The target is inosine-5'-monophosphate dehydrogenase from Picrophilus torridus.

Target sequence: MVLYAEDIMHRDNRVYDPDTDCLTASKIMSDERHGYIIIGKNGKPEGIITEWDLINKVLARNINPEGIKLKDIMSTNLISVSSKTPMDRIADIMAINGIRRLLVIENGKFLGVITSRDILRFFHDYVKDVVDIASKFGIR

Starting minibinder sequence: QKKKLIEYYLRRAENVAKNFKKDPELGKKLQSIVKKIKNGDYEAAFELYDIAEEYDDDDDDDDDDDDDDEKYIEIMRLLLYVFMVLIVLFNQ

Here is the predicted structure of the unmutated complex.
Amino acid sequence: MVLYAEDIMHRDNRVYDPDTDCLTASKIMSDERHGYIIIGKNGKPEGIITEWDLINKVLARNINPEGIKLKDIMSTNLISVSSKTPMDRIADIMAINGIRRLLVIENGKFLGVITSRDILRFFHDYVKDVVDIASKFGIR
Amino acid sequence: QKKKLIEYYLRRAENVAKNFKKDPELGKKLQSIVKKIKNGDYEAAFELYDIAEEYDDDDDDDDDDDDDDEKYIEIMRLLLYVFMVLIVLFNQ
């Protein structure tokens, strides 16, 4: 069995307007319980901002979040993989770049986001299957 | 072959656990988990999952400490090496 990016990604291709202010962005993150949002136009990602970015770049600097747009503080160095990128390669990319989130882009189309939590969920399910098999063999 | 892949990923997992400087007590626990898995105690992988989940602040946890992020990244590397060991062993 091989797990690919398309098997583990969260299929949410929403992008938010770069002219959105940071207060609005914080409400979106709070309402959707996401620690990040993807920024761009016409479905095309141009940047990412995290809750840490809002804390570090706005709140900790005593800047009014209504007065700052996402395009002014977003990260534009987006890291992406194709839908057929295998999971161990995804893990290496996350570790090498020190990131918890990857974009999945196929033929120029934004398909979704892979988070380390998605990988963790798949690990748990696989271990459960392994333990169930080993328990049957070893106990019965 | 499969034996060589298992040894490779086990060695990578052992190295991550041994070099876990940020929290020496956690590092000792991680080393114990890897040793248990190496010896066929696959339930120890749930202990690794529980540790990784404790540092996962992606949803409801607002604590974005940089030290916890570095711990989490290293724990996730360890977790993924263990995941690869289990896949090679059980996905025949």
């Amino acid at each position: 069995m091989v797990l690919y990016a398309e098997d583990i990604m969260h299929r949410d291709n929403r992008v938010y307007d770069p002219d959105t202010d940071c207060l609005t962005a914080s409400k979106i993150m709070s309402d959707e319980r996401h620690g990040y949002i993807i920024i761009g136009k016409n479905g095309k990602p141009e940047g990412i901002i995290t809750e840490w970015d809002l804390i570090n770049k706005v709140l900790a600097r005593n800047i009014n979040p209504e007065g700052i747009k996402l395009k002014d503080i977003m990260s534009t160095n987006l890291i992406s993989v194709s839908s057929k990128t295998p999971m161990d390669r995804i893990a290496d990319i996350m570790a090498i770049n020190g990131i918890r989130r990857l974009l999945v882009i196929e033929n120029g189309k934004f398909l979704g986001v892979i988070t380390s939590r998605d990988i963790l969920r798949f690990f748990h399910d696989y271990v459960k299957d392994v333990v169930d098999i080993a328990s049957k063999f070893g106990i019965r | 072959q499969k034996k060589k892949l298992i040894e490779y990923y086990l060695r990578r997992a052992e190295n991550v656990a041994k070099n876990f400087k940020k929290d020496p007590e956690l590092g000792k626990k991680l080393q114990s988990i890897v040793k248990k898995i190496k010896n066929g105690d696959y339930e120890a992988a749930f202990e690794l999952y529980d540790i990784a989940e404790e540092y996962d602040d992606d949803d409801d946890d607002d604590d974005d400490d940089d030290d916890d992020d570095e711990k989490y990244i290293e724990i996730m590397r360890l977790l993924l090496y263990v995941f690869m060991v289990l896949i090679v062993l059980f996905n025949q």

Nothing here has been assayed: all structures and effects on binding are model predictions.

## Mutant 1

The starting design, our first reference, takes F to Y at position 46 in helix 3, plus D to E at position 68 and F to Y at position 90 in helix 4. F46 rests on the target's H124, V127, K128 and V131, F90 touches its V130, and D68 has no stable partner.

The predicted effect on binding is neutral, so the reference stays. Y46 keeps only the target's H124 and V127, Y90 adds its I133, and E68 remains unpaired. Retaining both rings probably preserves enough nonpolar contact.

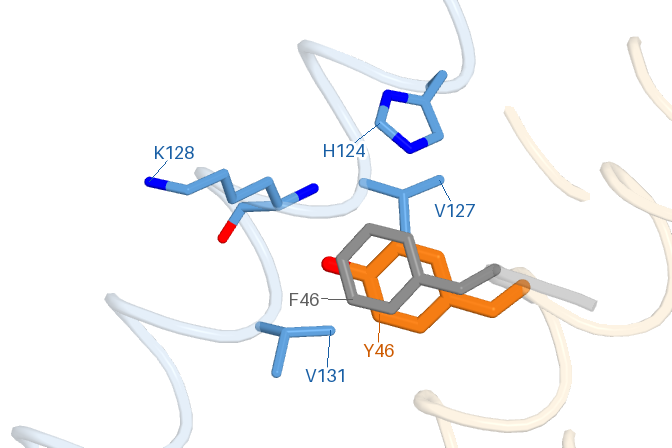
F to Y at position 46 beside target H124, V127, K128 and V131, with the old side chain gray, the new one orange and target residues blue. Here and below, any dashes link polar atoms that lie close in one sampled model; the description keeps to bonds found in a majority of the models.

## Mutant 2

The substitutions are E to F at position 43 in helix 3 and I to Q at position 73 in helix 4. The old side chains touch the target's V131 and A95, respectively.

Should the binder carry both, its predicted affinity holds steady, and neither is kept. F43 finds no partner beyond the target's V131, while Q73 meets its A95 and G98. The added ring seems to have little to cover.

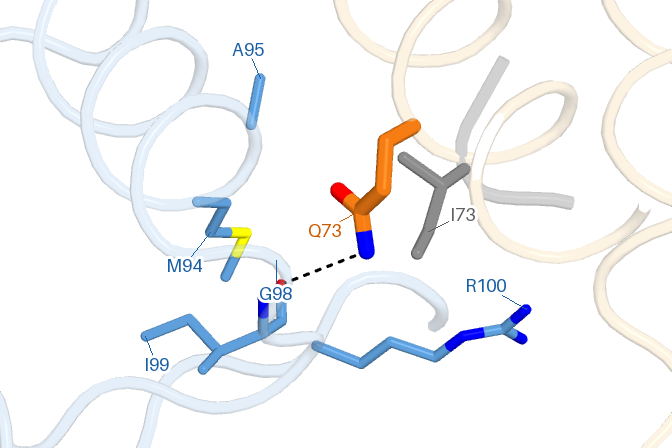
I to Q at position 73, with target M94, A95, G98, I99 and R100.

## Mutant 3

This mutant has D to Y at position 60 in the loop before helix 4, with D to H at position 69 and M to I at position 76 in that helix. D60 has no steady contact, D69 forms a salt bridge with the target's R100, and M76 lies against its I119 and L120.

Given these substitutions, the model expects improved binding, and this becomes the reference. Y60 reaches the target's I55, H69 hydrogen-bonds to its R100 and G98 backbone, and I76 sits on its S116 and L120. Binder R12 and Y81 also engage target D92. New loop packing and a less flexible side chain at position 76 may both help, but their shares cannot be separated.

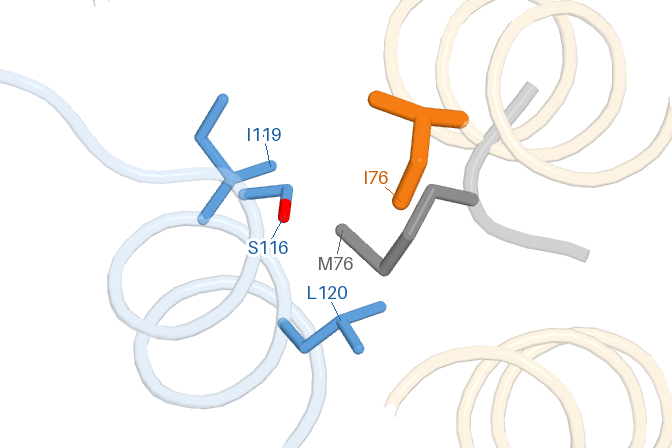
M to I at position 76, with target S116, I119 and L120.

## Mutant 4

Helix 4 takes Y to F at position 72 and L to F at position 79. Y72 lies against the target's R100 and S116, hydrogen-bonding to the latter, and L79 touches its F123.

The pair greatly weakens predicted binding and is dropped. F72 keeps its packing but cannot make the hydrogen bond. F79 spreads onto the target's L120, while binder A45 and Y49 lose target F123 and binder Y42 loses target V130. The larger ring may push helix 3 away, though the missing hydroxyl could also contribute.

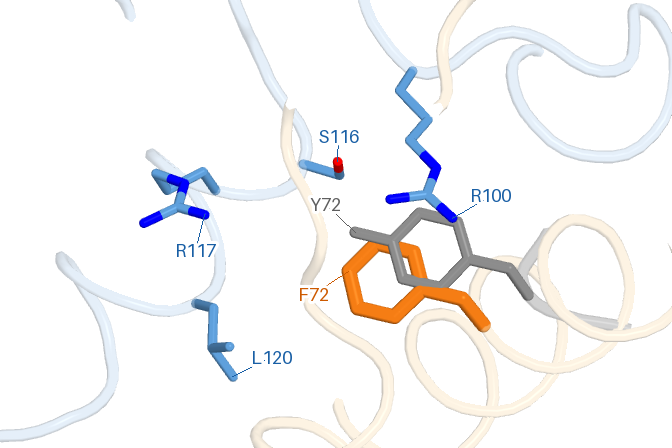
Y to F at position 72, with target R100, S116, R117 and L120.

## Mutant 5

The substitutions are G to A at position 40 in the loop before helix 3, Y to K at position 49 in helix 3, and L to M at position 79. G40 grazes the target's R140, Y49 covers its L120, F123 and H124, and L79 meets its F123.

Relative to the reference, this mutant reduces predicted binding and is not kept. A40 settles on the target's R140, K49 trades its L120 for V127, and M79 adds its I119 and L120. However, binder Y42, E43 and A45 lose contacts. Helix 3 may seat poorly with a charge replacing a ring, or with a longer side chain at position 79.

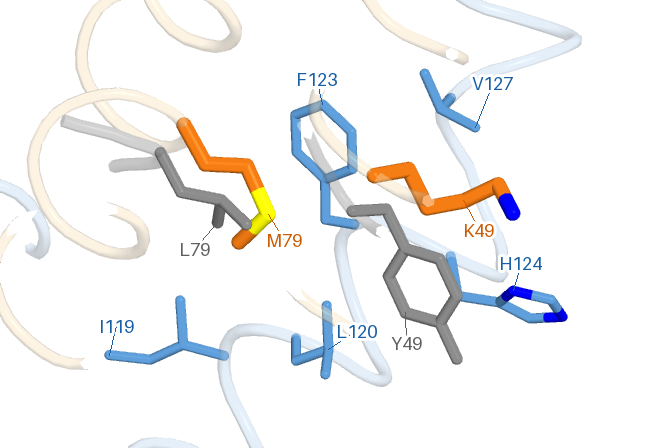
Y to K at position 49 and L to M at position 79, with target I119, L120, F123, H124 and V127.

## Mutant 6

Here the binder takes A to G at position 45 in helix 3 and I to L at position 73. A45 touches the target's F123 and V127, and I73 now touches its A95, I99 and R100.

On a quick pass, the pair seems to help predicted binding, and it becomes the reference. G45 keeps only faint contact, but nearby binder L48 now reaches target F123. L73 shifts onto the target's M94, A95 and G98. Removing a methyl may let helix 3 settle, and leucine may fit its patch better; neither is tested alone.

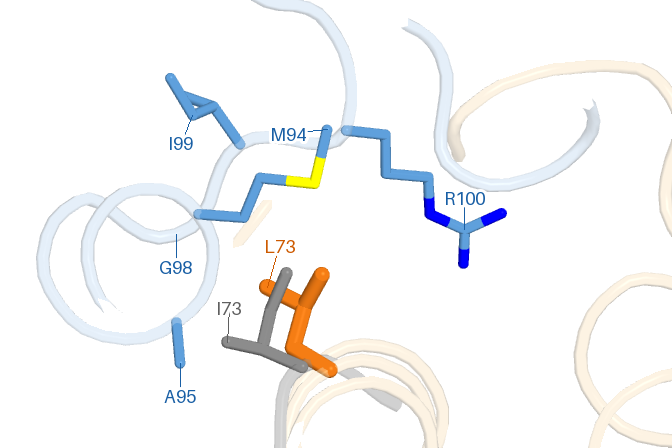
I to L at position 73, with target M94, A95, G98, I99 and R100.

## Mutant 7

Helix 4 takes V to I at position 82, F to Y at position 83 and F to N at position 90. V82 touches the target's F123, F83 its M87, F122, F123 and Y126, and F90 its V130 and I133.

Judged against the reference, the computed effect on binding is neutral, and none is kept. I82 holds its contact, Y83 exchanges the target's M87 for L3, and N90 hardly reaches the surface. The ring at position 90 appears dispensable here.

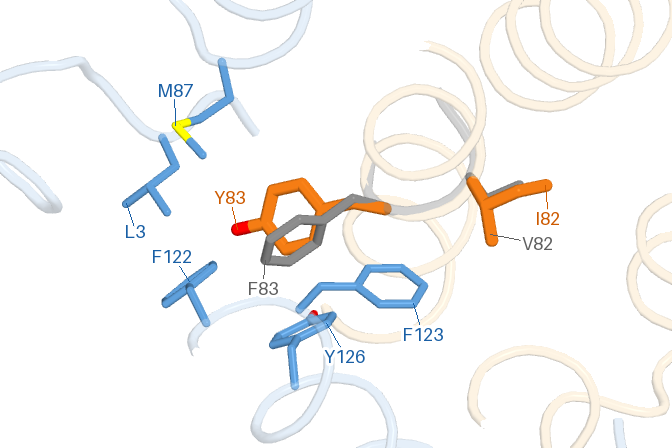
F to Y at position 83 and V to I at position 82, with target L3, M87, F122, F123 and Y126.

## Mutant 8

This mutant has L to N at position 48 in helix 3, with L to M at position 79 and I to K at position 87 in helix 4. Both leucines touch the target's F123, and I87 touches its L3 and Y126.

With these substitutions, predicted affinity falls sharply, and the reference stays. The model cannot place the binder reliably, so no new contacts can be read. Putting an amide and a charge at hydrophobic sites is a plausible cause, and M79 may add to it.

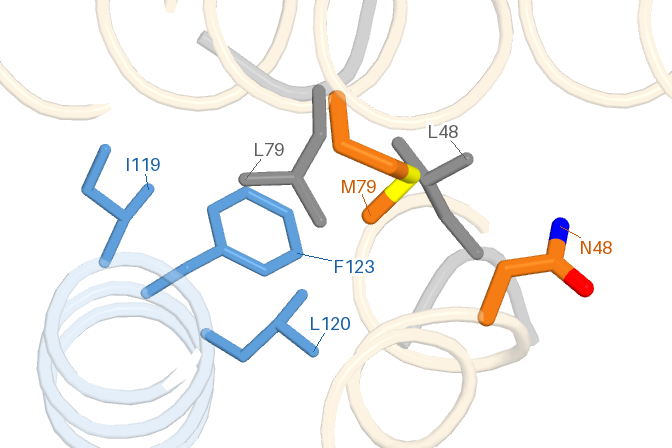
L to M at position 79 and L to N at position 48, laid onto the reference's pose, with target I119, L120 and F123.

## Mutant 9

Helix 3 takes Y to H at position 49 and E to K at position 54. Y49 covers the target's L120, F123 and H124, while E54 has no lasting contact.

Given this pair, the model expects unaltered binding, and neither is kept. H49 retains the same partners, suggesting that a smaller ring suffices. K54 stays unengaged, which may explain why the charge reversal is tolerated.

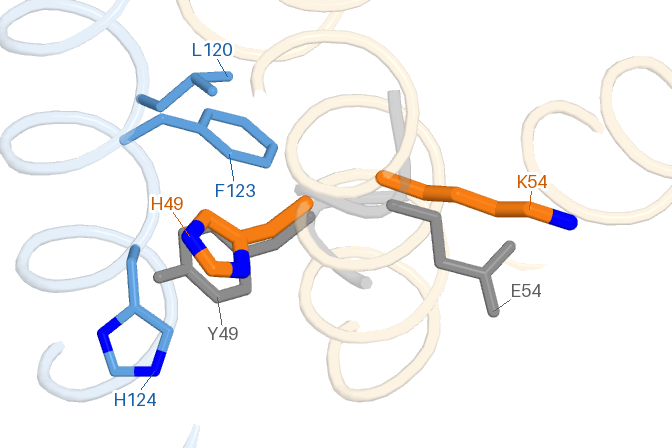
Y to H at position 49 and E to K at position 54, with target L120, F123 and H124.

## Mutant 10

Helix 4 takes L to E at position 79, Y to M at position 81 and F to L at position 83. L79 meets the target's F123, Y81 touches its D88 and hydrogen-bonds to D92, and F83 nestles among its M87, F122, F123 and Y126.

The combination weakens predicted binding and is dropped. E79 puts a carboxylate against the target's F123, M81 loses the hydrogen bond, and L83 keeps most of the aromatic's partners. Binder Y9 also loses its hydrogen bond to target D88. Burying a charge is likely costly, but all three substitutions are suspects.

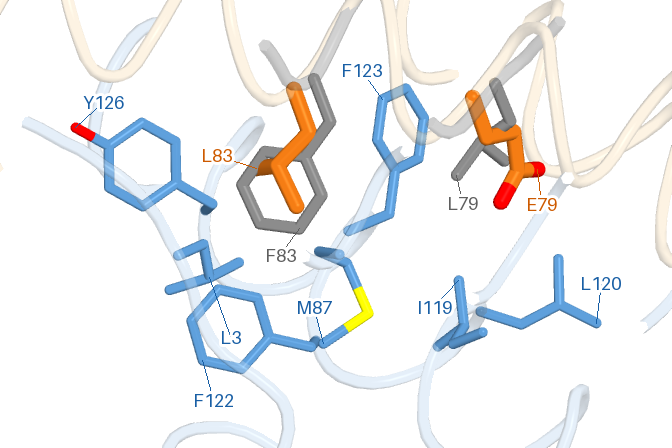
F to L at position 83 and L to E at position 79, with target L3, M87, I119, L120, F122, F123 and Y126.

## Mutant 11

The substitutions are E to D at position 43 and L to Q at position 73. E43 touches the target's V131, and L73 its M94, A95 and G98.

This mutant reduces modelled binding relative to the reference and is not kept. D43 holds its contact. Q73 hydrogen-bonds to the target's I99 backbone but loses its M94 and G98. Binder R12 loses its salt bridge, and binder D61 approaches the like-charged target D53. Since glutamine roughly matches isoleucine in mutant 2, the advantage here may lie in leucine's shape as much as its hydrophobicity.

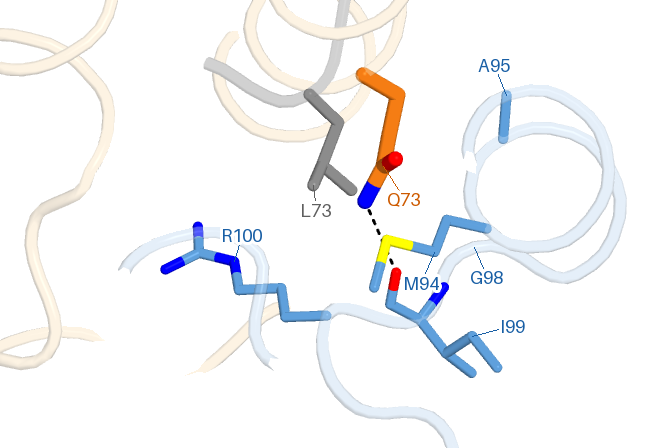
L to Q at position 73, with target M94, A95, G98, I99 and R100.

## Mutant 12

The binder takes E to S at position 43, Y to H at position 49 and, in helix 4, R to K at position 77. E43 touches the target's V131, Y49 covers its L120, F123 and H124, and R77 forms a salt bridge with its D92.

At first look, the set seems binding-neutral in the model, and the reference stays. S43 only brushes the target's V131, H49 again keeps its partners, and K77 rests on target A91 without the salt bridge. Neither that bridge nor the contact at position 43 looks essential.

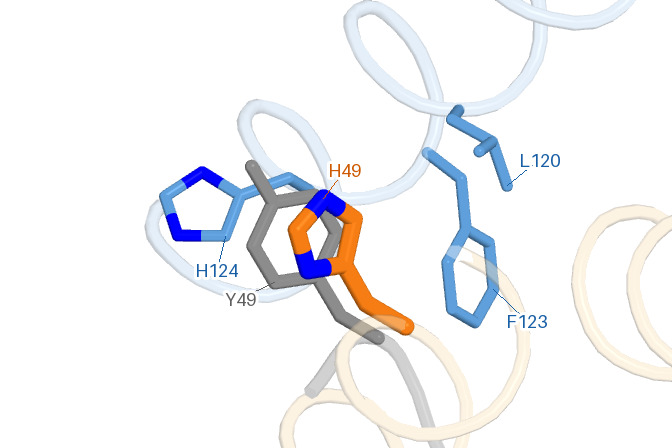
Y to H at position 49, with target L120, F123 and H124.

## Mutant 13

Helix 4 takes L to I at position 79 and L to A at position 80. L79 touches the target's F123, and L80 its M87, A91 and I119.

The predicted effect on binding is an improvement, and this becomes the reference. I79 keeps the target's F123, while A80 makes only slight contact. Binder I76, Y81 and M84 gain packing on target I119, D92 and M87, respectively, although binder Y49, D56 and Y60 lose some. Less bulk at position 80 may let helix 4 sit closer.

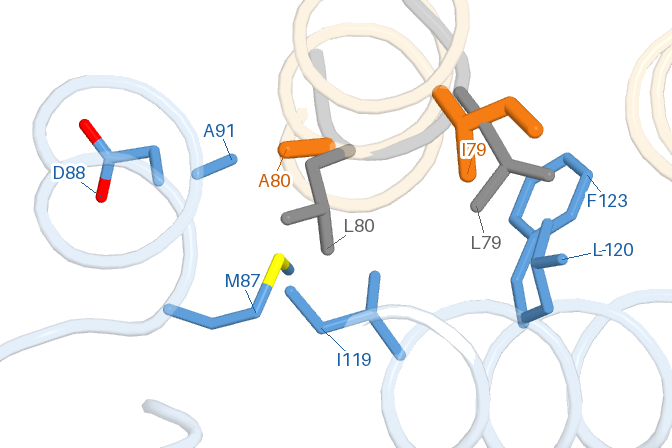
L to A at position 80 and L to I at position 79, with target M87, D88, A91, I119, L120 and F123.

## Mutant 14

This mutant has E to L at position 43, D to N at loop position 62 and M to K at position 84 in helix 4. E43 meets the target's V131, D62 has no regular partner, and M84 touches the target's M87 and D88.

Should the binder carry these, its expected affinity holds steady, so none is kept. L43 stays on the target's V131, N62 grazes its W52, and K84 grazes its V2 and M87. The long lysine may point its charge toward solvent, limiting the cost.

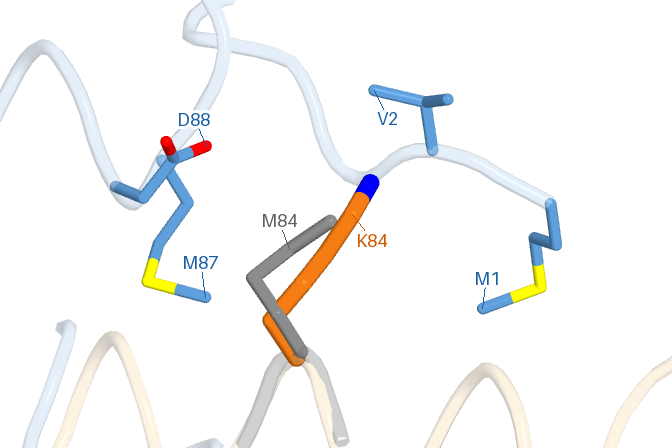
M to K at position 84, with target M1, V2, M87 and D88.

## Mutant 15

The substitutions are F to Y at position 46 and I to L at position 79. F46 covers the target's H124, V127, K128 and V131, and I79 touches its F123.

Given both, the model expects unaltered binding, and the reference stays. Y46 keeps every partner, and L79 adds the target's L120. Leucine and isoleucine look interchangeable here, which points toward A80 as the source of the gain in mutant 13, without isolating it.

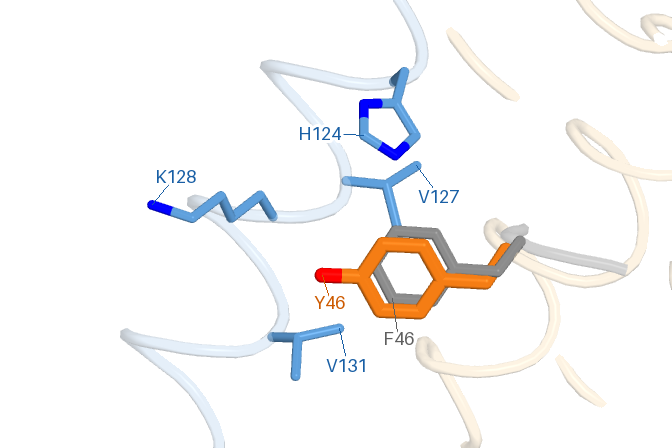
F to Y at position 46, with target H124, V127, K128 and V131.

## Mutant 16

The binder takes D to E at loop position 56, H to D at position 69 and Y to E at position 72. D56 forms salt bridges with the target's R100 and R117, H69 hydrogen-bonds to its G98 backbone and R100, and Y72 lies on its R100 and hydrogen-bonds to S116.

The trio has essentially no effect on predicted binding and is not kept. E56 loses its salt bridges and lies against the target's R117 and L120, while D69 and E72 both pair with its R100. The new charge pairs may offset the lost bonds. Tyrosine at position 72 is thus replaceable in this setting, which shifts suspicion in mutant 4 toward F79.

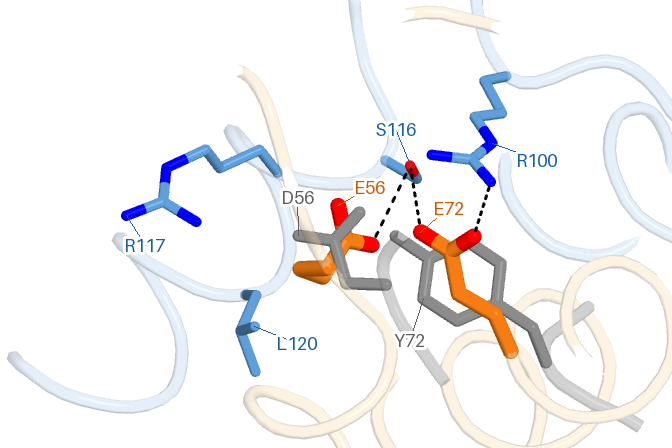
D to E at position 56 and Y to E at position 72, with target R100, S116, R117 and L120.

## Mutant 17

The substitutions are E to V at position 53 in helix 3 and R to K at position 77. E53 has no steady partner, while R77 lies along the target's A91, D92 and A95 and forms a salt bridge with D92.

Relative to the reference, the pair does essentially nothing to computed binding and is dropped. V53 stays unengaged, and K77 keeps the packing without the salt bridge, which again looks optional.

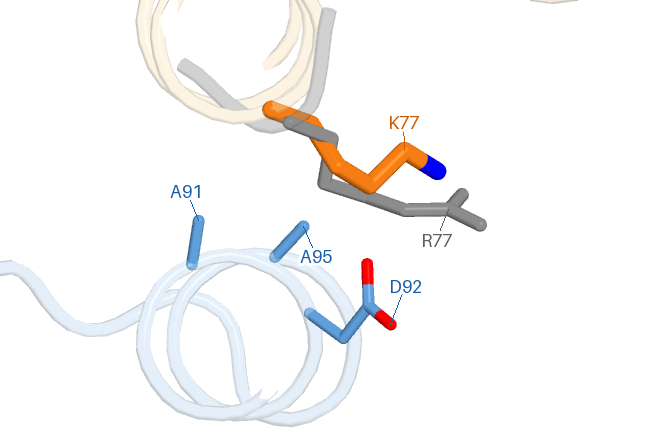
R to K at position 77, with target A91, D92 and A95.

## What the predictions favor

The best design is mutant 13, which also carries the substitutions of mutants 3 and 6. It is predicted to bind far better than the start, with a confidently modelled interface.

Final sequence: QKKKLIEYYLRRAENVAKNFKKDPELGKKLQSIVKKIKNGDYEAGFELYDIAEEYDDDDYDDDDDDDDHEKYLEIIRLIAYVFMVLIVLFNQ

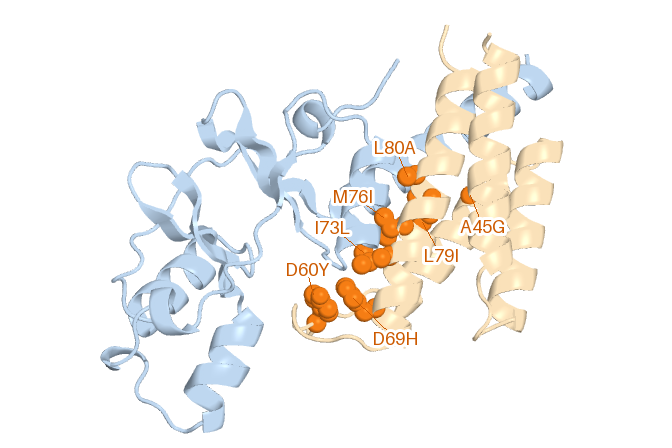
The final complex, with the target pale blue, the binder pale orange and side chains that differ from the start as orange spheres.

The predictions favor close, uncrowded hydrophobic packing on the target's helical stretch from I119 to V131, centered on F123. Binder positions 48, 76, 79, 82 and 87 suit aliphatic side chains, with leucine or isoleucine at 79. Positions 46, 49 and 83 suit rings, with some freedom in which ring. Leucine at 73 fits the target's M94 to I99 stretch, and the best design has small residues at 45 and 80. These preferences are inferred from substitutions made in groups.

Around that core, the target's R100 accepts hydrogen-bonding or acidic partners at binder positions 69 and 72, and its D88 and D92 are met by binder Y9, R12 and Y81. Binder positions 53, 54, 77, 84 and 90 tolerate the changes tried, and position 43 accepts F, S or L.

The predictions argue against F, M or E at position 79, lysine at 49 or 87, asparagine at 48, and trading leucine for glutamine at 73. Each appears only in mutants with weaker predicted binding, though always alongside other substitutions.